# A nanobody against the helical face of a pseudouridine synthase

The surface this nanobody covers is formed mainly by two neighbouring helices of a pseudouridine synthase, or possibly one domain of that enzyme. It mixes small nonpolar patches with charged and polar side chains.

Target sequence: MPHLRFRAVDPQTVQTLSKPLIDELKPLMDCPREDFTFEYIYSTFFHEGEVSSAYPFVEVLWFDRGQEVQDAVAKVVTSQVRGVIGEDVDVAVIFTALDAKGYYDNGEHY

Starting nanobody: QVQLVESGGGLVQPRGSLRLSCAASGFISDIVSISWYRQAPGKEREMVSTIYTSVNITNYSDSVKGRFTISRDNAKNTVYLHMNSLKPEDTAVYYCNALTMYGRPWGQGTQVTVSS

This is the structural model for those sequences.
């Protein structure tokens, strides 16, 4: 943990981001590099009955570190995604704060 | 937009010290972090140290931990890299870089040469 899920970006973009994102997120989240997971999620988007383009949608599953750290993480993710796909792109970042008692690792919760 | 100007590079003896400065101007409120990178001849540019603007957090590469210190002076919009115990391997062009909401501007670079 942390686990980042990427929708509406191609898998090559996720691959490109997977190293520089750790470099900038590790000091903010205070966790080992080995704890980061970057997941590409294939998605088809629809609007008004048509297939639509969407904007990058990044979900961050993490143990909460407070609002100031959350804000910094959101800015890092947004900036790095734009650095690969274009500075004009809208980027959404959402956070799912995990409950330690609800997260099981090899059958044991935190 | 954000502009960055490095200064403070030069020739220094091994085990010496040097302080680099990165002065930021323009839309400074857009800055998320300021980083120092370096590039030695024939090598890839590598991260040296990072400082974040909204949290009291700094980061260092393993090769410089314990020898280099990054700091900022908010009144001067300037980030400093204080380099101690310099080694010939630290010889490189040092660049500052800003991570911003709308781009990743670089400074022009400043040469640091540690004589062998």
């Amino acid at each position: 943990m942390p686990h980042l899920r990427f929708r509406a970006v191609d898998p090559q973009t996720v691959q490109t981001l997977s190293k520089p994102l750790i470099d900038e997120l590790k000091p903010l989240m205070d966790c080992p590099r080995e704890d980061f997971t970057f997941e590409y999620i294939y998605s088809t988007f629809f609007h008004e009955g048509e297939v639509s383009s969407a904007y990058p949608f990044v979900e961050v599953l993490w143990f909460d570190r407070g609002q100031e750290v959350q804000d910094a993480v959101a800015k890092v993710v947004t900036s790095q995604v734009r650095g690969v796909i274009g500075e004009d792109v809208d980027v959404a970042v959402i956070f799912t704060a995990l409950d330690a008692k609800g997260y099981y690792d090899n059958g044991e919760h935190y | 937009q954000v502009q960055l100007v490095e200064s403070g590079g030069g020739l220094v003896q091994p085990r010496g010290s040097l302080r680099l400065s990165c002065a930021a101007s323009g839309f400074i409120s857009d800055i998320v972090s300021i980083s120092w990178y370096r590039q030695a001849p024939g090598k890839e540019r590598e991260m040296v140290s990072t400082i974040y603007t909204s949290v009291n957090i700094t980061n260092y590469s393993d090769s410089v931990k314990g020898r280099f210190t990054i700091s900022r002076d908010n009144a001067k919009n300037t980030v400093y890299l204080h380099m101690n115990s310099l080694k010939p391997e630290d010889t490189a062009v040092y660049y500052c870089n800003a991570l911003t909401m709308y781009g990743r501007p670089w400074g022009q670079g400043t040469q640091v040469t540690v004589s062998s």

Numbering runs sequentially along each chain, without an antibody scheme. One target helix presents Glu24, Pro27 and Leu28, while the other runs from Glu68 through Lys75 and Ser79 to Arg82, with Glu87 in the loop beyond. The nanobody's CDR2 bridges the helices, CDR1 touches Lys75, and CDR3 lies along the second helix and reaches back to Glu24.

All structures and binding changes here are computed predictions, not measurements. Each candidate is built on the working design, the best so far, and compared with it.

## 1. Positions 52 and 104

The candidate has glutamate in place of Tyr52 and asparagine in place of Arg104; predicted binding drops sharply.

In the starting design, Tyr52 of CDR2 rests on the target's Pro27 and Leu28 and hydrogen-bonds to the Glu24 backbone, while Arg104 of CDR3 forms a salt bridge with Glu24. The candidate has no reliable pose. Adding a negative charge near that glutamate while removing a positive one is a plausible cause.

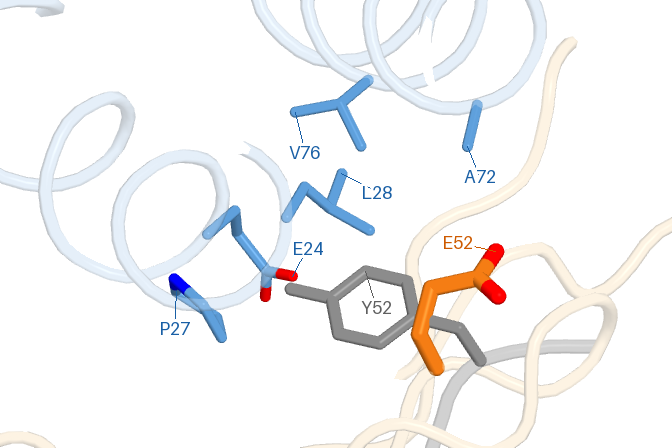
Glutamate in place of Tyr52 near Glu24, Pro27 and Leu28, with the old side chain gray, the new one orange and target residues blue. The close-ups each come from a single predicted structure, whose polar contacts are dashed; the text goes by what most predictions agree on, which may be fewer bonds.

## 2. Positions 32 and 99

With tyrosine in place of Val32 and asparagine in place of Leu99, modelled affinity slips.

Val32 of CDR1 sits against the target's Lys75, and Leu99 of CDR3 against Val76 and Ser79. The model cannot place this candidate with confidence. Either extra bulk at 32 or polarity at 99 could spoil that nonpolar fit.

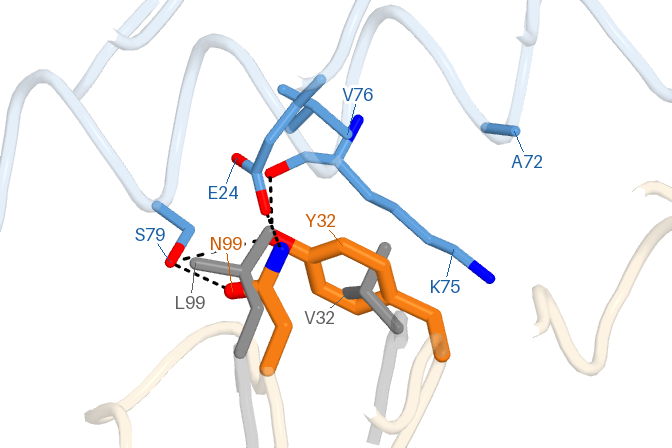
Tyrosine in place of Val32 and asparagine in place of Leu99, near the target's Lys75, Val76 and Ser79.

## 3. Position 103

For tyrosine in place of Gly103, the prediction is much worse binding.

This CDR3 glycine only grazes the target's Ser79 and Glu87, and no dependable pose emerges for the tyrosine. There may be no room for a ring, or the loop may need a backbone conformation that favors glycine.

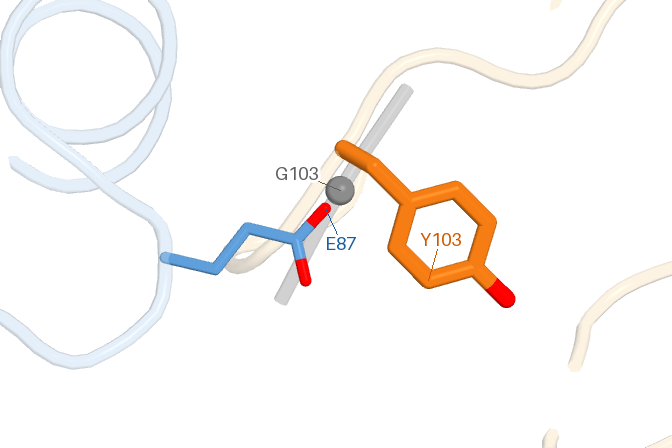
Tyrosine in place of Gly103, with the target's Glu87.

## 4. Positions 32 and 99

Here we have tyrosine in place of Val32 and lysine in place of Leu99; computed binding falls steeply.

The pose is again uncertain. This candidate differs from candidate 2 only at 99 and fares worse, suggesting that a charge suits the spot against the target's Val76 even less than a neutral amide does.

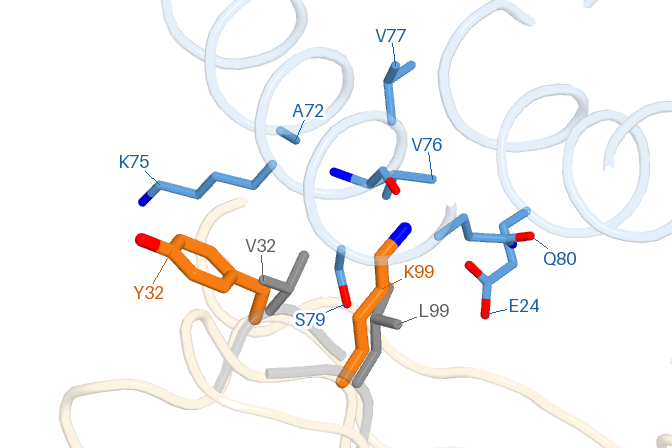
Lysine in place of Leu99 and tyrosine in place of Val32, laid onto the earlier pose beside the target's Lys75, Val76 and Ser79.

## 5. Positions 52 and 100

With methionine in place of Tyr52 and tyrosine in place of Thr100, expected affinity declines heavily.

Methionine has neither a ring to lay on the target's Pro27 and Leu28 nor a hydroxyl to offer Glu24. Thr100 of CDR3 bonds to the target's Ser79 through its backbone, which a bulky ring might displace. Without a trustworthy pose, either mutation could be responsible.

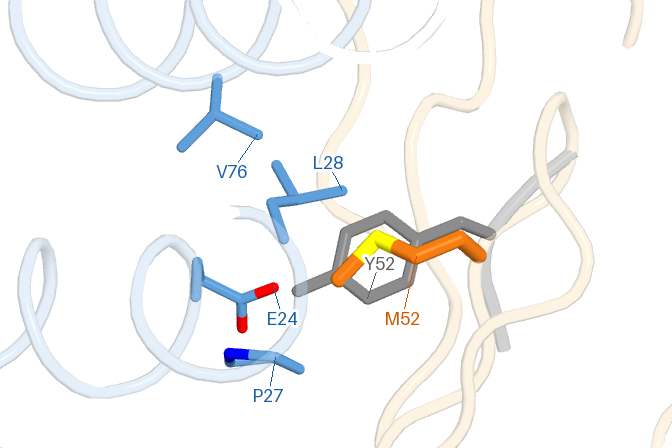
Methionine in place of Tyr52, near the target's Glu24, Pro27 and Leu28.

## 6. Positions 32 and 101

Given isoleucine in place of Val32 and leucine in place of Met101, predicted binding gets better.

Ile32 still meets the target's Lys75. In CDR3, Leu101 keeps methionine's packing against Lys75 and Thr78 and its backbone hydrogen bond to Arg82. Elsewhere, the binder's Tyr52 gains a hydrogen bond to the Glu24 side chain. The branched residues may fit more snugly around the lysine's hydrocarbon stem, though their contributions cannot be separated. Both enter the working design.

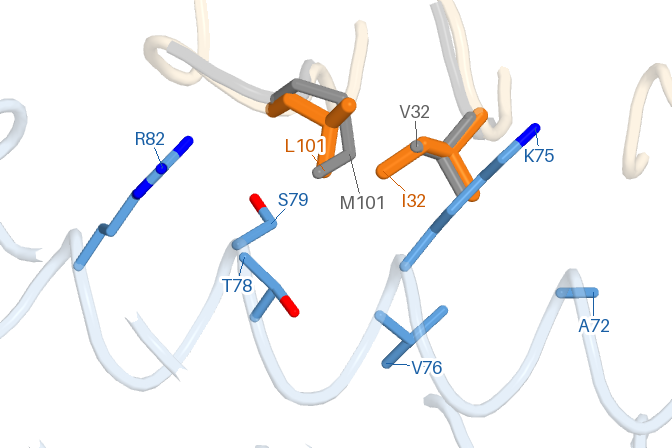
Leucine in place of Met101 and isoleucine in place of Val32, near the target's Lys75, Thr78 and Arg82.

## 7. Position 52

The candidate has arginine in place of Tyr52; binding plunges in the model.

A positive charge near the target's Glu24 looks attractive, but no convincing pose results. Tyrosine both hydrogen-bonds to that residue and covers nonpolar Pro27 and Leu28, and a flexible, charged chain probably cannot do both jobs.

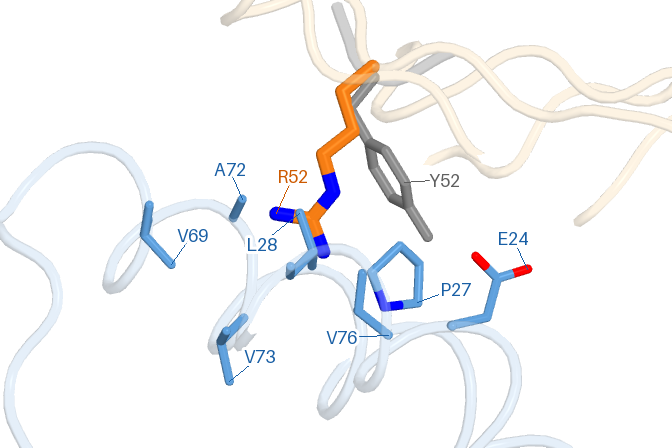
Arginine in place of Tyr52, laid onto the earlier pose near the target's Glu24, Pro27 and Leu28.

## 8. Positions 59 and 104

With lysine in place of Asn59 and histidine in place of Arg104, predicted affinity is roughly preserved.

Lys59 of CDR2 keeps asparagine's contact with the target's Pro27 and adds a hydrogen bond to the Asp23 backbone. His104 gives up the Glu24 salt bridge and bonds instead to the side chain and backbone of Ser79. The gains may simply offset the loss, and neither mutation is carried forward.

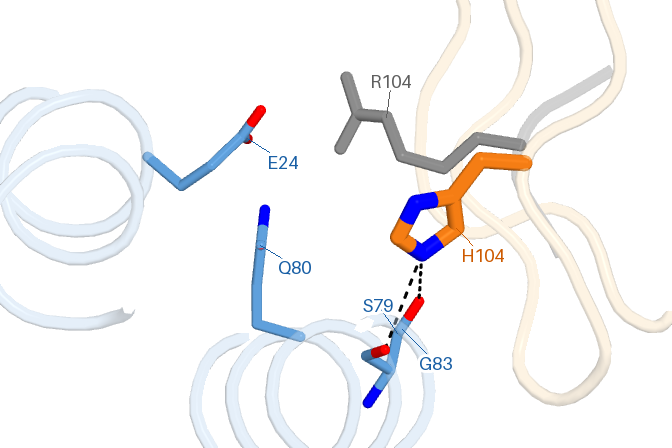
Histidine in place of Arg104, near the target's Glu24 and Ser79.

## 9. Position 102

For asparagine in place of Tyr102, computed binding improves.

In the working design, this CDR3 tyrosine only brushes the target's Arg82 and Glu87. Asparagine lies against Glu87 and hydrogen-bonds to Arg82 and to Asp88, including its backbone. A compact amide seems well matched to this charged edge, even though the binder's Leu101 loses its backbone bond to Arg82. Asn102 is kept.

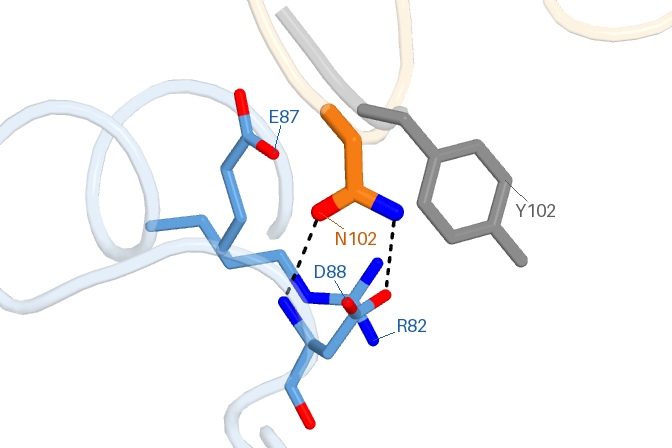
Asparagine in place of Tyr102, with the target's Arg82, Glu87 and Asp88.

## 10. Positions 53 and 100

Here we have valine in place of Thr53 and leucine in place of Thr100; modelled binding rises.

Neither residue at CDR2 position 53 makes a lasting target contact, and Leu100 retains the same backbone bond to the target's Ser79. The binder's Ile32 even loses a contact with Val76. The contacts do not explain the gain, which might arise from packing within the nanobody. Both mutations join the working design.

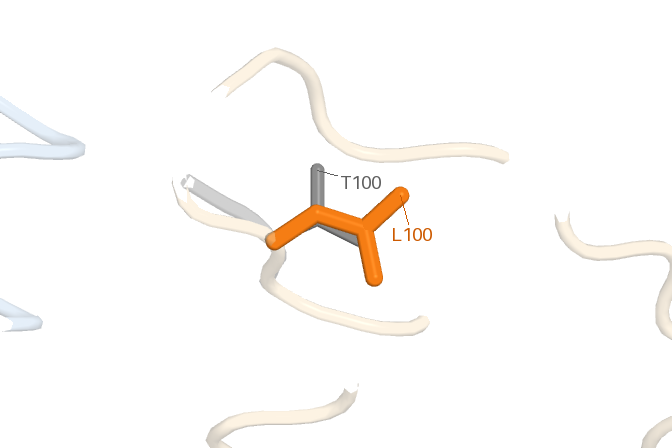
Leucine in place of Thr100, with no target residue close enough to be drawn.

## 11. Positions 101 and 104

With serine in place of Leu101 and methionine in place of Arg104, predicted affinity falls a long way.

Serine is probably too small and polar to cover the target's Lys75 and Thr78, and methionine cannot form the salt bridge with Glu24. The model finds no secure pose, and either loss could contribute.

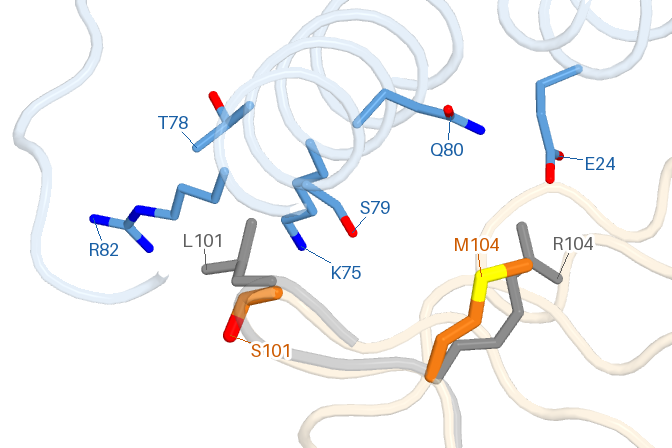
Serine in place of Leu101 and methionine in place of Arg104, near the target's Glu24, Lys75 and Thr78.

## 12. Position 52

For tryptophan in place of Tyr52, binding is predicted to get worse.

The indole still lies against the target's Glu24, Pro27 and Leu28, but the hydrogen bonds to Glu24 disappear. The setback is milder than with arginine, suggesting that an aromatic ring does part of the job and tyrosine's hydroxyl completes it.

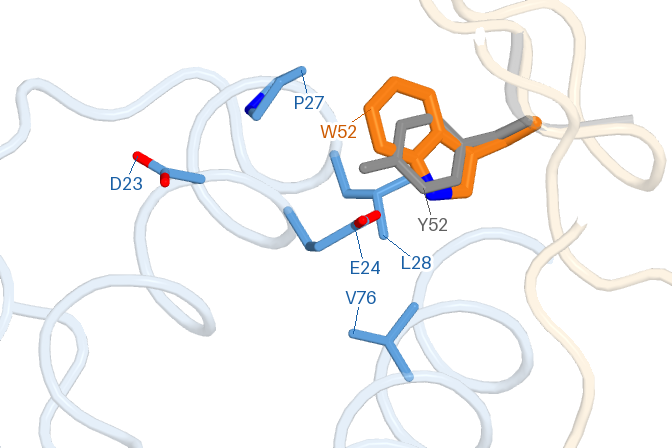
Tryptophan in place of Tyr52, against the target's Glu24, Pro27 and Leu28.

## 13. Position 102

The candidate has histidine in place of Asn102; computed binding drops markedly.

Histidine keeps a hydrogen bond to the target's Arg82 and adds one to the Glu87 backbone, but loses asparagine's packing against both residues. The binder's Leu101 and Gly103 also gain backbone bonds, to Arg82 and Glu87 respectively. These contacts hardly account for so large a fall, although a ring, as with tyrosine, may fit here less closely than the amide.

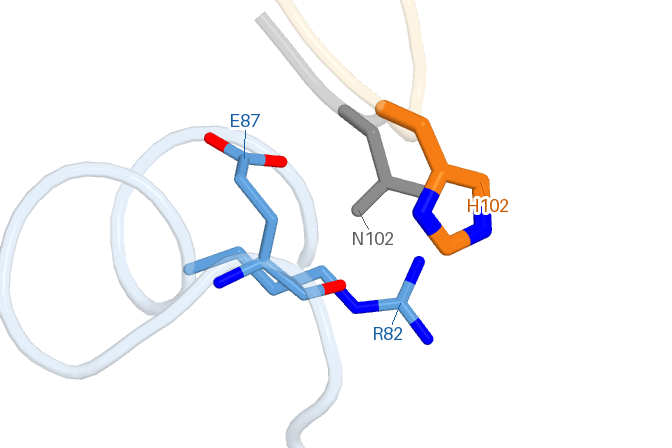
Histidine in place of Asn102, with the target's Arg82 and Glu87.

## 14. Positions 32 and 102

With tryptophan in place of Ile32 and threonine in place of Asn102, modelled affinity tumbles.

No reliable pose remains. Tryptophan could crowd the target's Lys75, and threonine may be too short to reproduce asparagine's bond to Arg82.

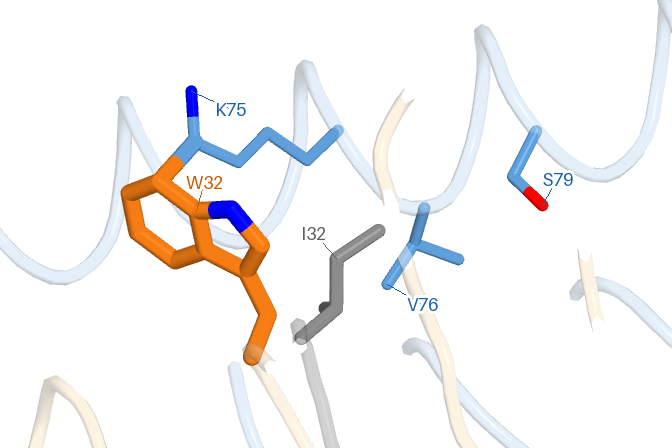
Tryptophan in place of Ile32, near the target's Lys75, Val76 and Ser79.

## 15. Positions 54 and 55

Given tyrosine in place of Ser54 and glycine in place of Val55, predicted binding gets much worse.

In CDR2, Ser54 scarcely reaches the target's Ala72, whereas tyrosine lies against Ala72 and Lys75 and hydrogen-bonds to the lysine. Glycine, however, gives up valine's packing on Glu68 and Val69, and the binder's Ile57 loses touch with Pro27. The lost packing plausibly outweighs the new contacts.

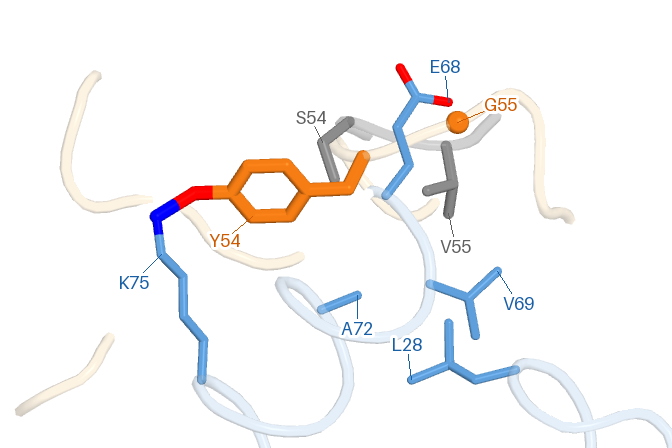
Tyrosine in place of Ser54 and glycine in place of Val55, near the target's Glu68, Val69, Ala72 and Lys75.

## 16. Positions 100 and 101

Here we have serine in place of Leu100 and methionine in place of Leu101; expected binding falls sharply.

The backbone bond to the target's Ser79 and the packing on Lys75 and Thr78 both survive. Nearby, the binder's Leu99 trades Ser79 for Glu24, Asn102 loses its contact with Glu87, and Ile32 regains Val76. These shifts hint that CDR3 sits differently, but do not clearly explain the size of the loss.

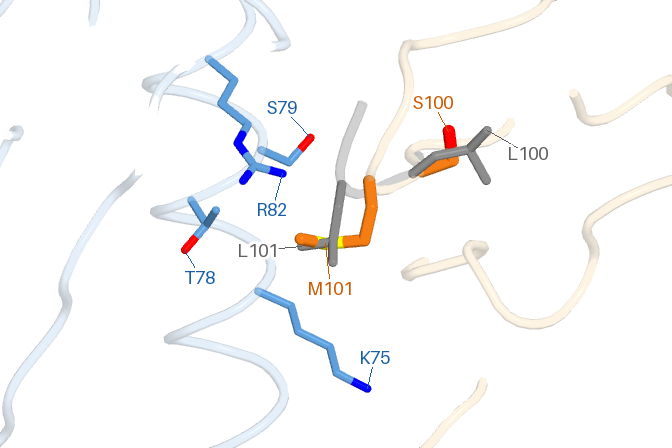
Methionine in place of Leu101 and serine in place of Leu100, near the target's Lys75, Thr78 and Ser79.

## 17. Positions 32 and 57

With valine in place of Ile32 and tryptophan in place of Ile57, computed affinity drops steeply.

The candidate cannot be placed confidently. Valine was compatible with a bound pose in the starting design, so suspicion leans toward the tryptophan, which may overfill the CDR2 contact with the target's Pro27 and Leu28.

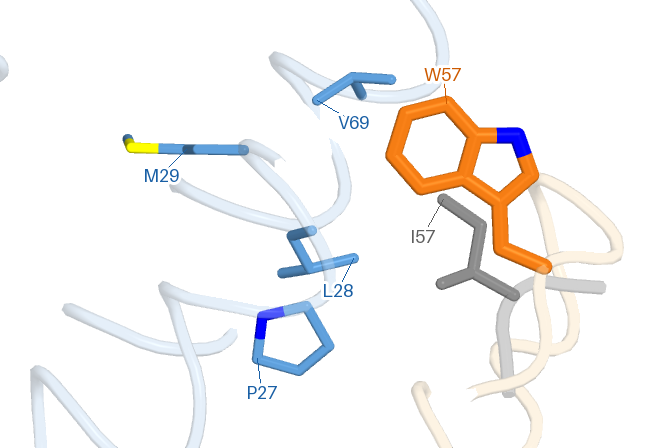
Tryptophan in place of Ile57, near the target's Pro27 and Leu28.

## 18. Position 101

For threonine in place of Leu101, modelled binding is far weaker.

Threonine still touches the target's Lys75 but no longer reaches Thr78. As the only mutation, it gives good grounds to infer that this position needs a longer nonpolar side chain spanning both.

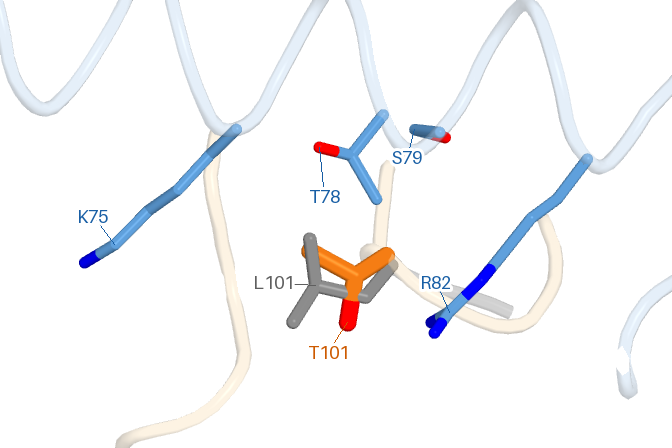
Threonine in place of Leu101, near the target's Lys75 and Thr78.

## 19. Positions 32 and 57

The candidate has arginine in place of Ile32 and tyrosine in place of Ile57; predicted binding falls heavily.

The pose is unresolved. Arginine would bring a positive charge up to the target's Lys75, and tyrosine would put a ring where isoleucine fits against Pro27 and Leu28. Either could be costly.

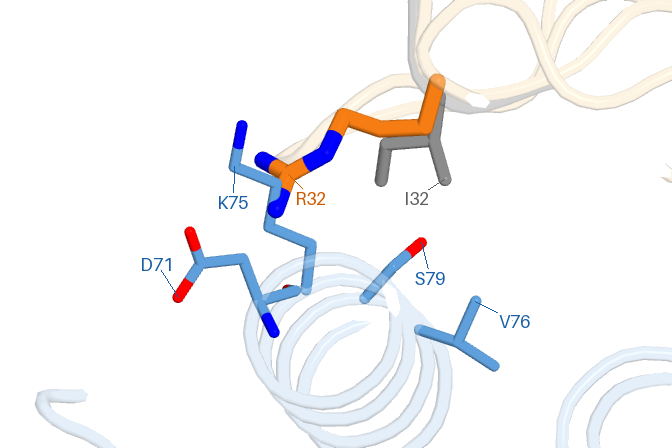
Arginine in place of Ile32, laid onto the earlier pose near the target's Asp71, Lys75 and Val76.

## What this target wants

The best design is candidate 10, which carries Ile32, Val53, Leu100, Leu101 and Asn102. It is predicted to bind far better than the starting nanobody, with a confidently modelled interface.

Final sequence: QVQLVESGGGLVQPRGSLRLSCAASGFISDIISISWYRQAPGKEREMVSTIYVSVNITNYSDSVKGRFTISRDNAKNTVYLHMNSLKPEDTAVYYCNALLLNGRPWGQGTQVTVSS

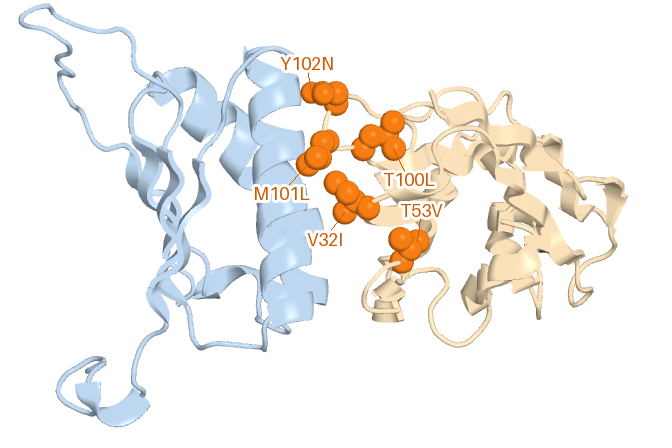
The final complex, with the target pale blue, the binder pale orange and the side chains that differ from the start as orange spheres.

The predictions favor medium-sized aliphatic side chains against the helices: the binder's Ile32 on Lys75, Leu101 across Lys75 and Thr78, Leu99 by Ser79, Val55 on Glu68 and Val69, and Ile57 on Pro27 and Leu28. Support for Leu101 is the most direct, since the others were only changed in pairs. Position 100 bonds to Ser79 through its backbone, and leucine there, together with Val53, is favored for reasons the contacts leave open.

The polar requirements look specific. Position 52 favors tyrosine, with its ring on the target's Pro27 and Leu28 and its hydroxyl toward Glu24. Position 102 favors asparagine beside Arg82 and Glu87. The binder's Arg104 pairs with Glu24, although histidine serves about as well when accompanied by Lys59.

The predictions argue against large rings at binder positions 32, 57 and 103, charges at 32, 52 and 99, and short polar side chains at 101. They also suggest that extra hydrogen bonds are a poor trade for close packing on this surface.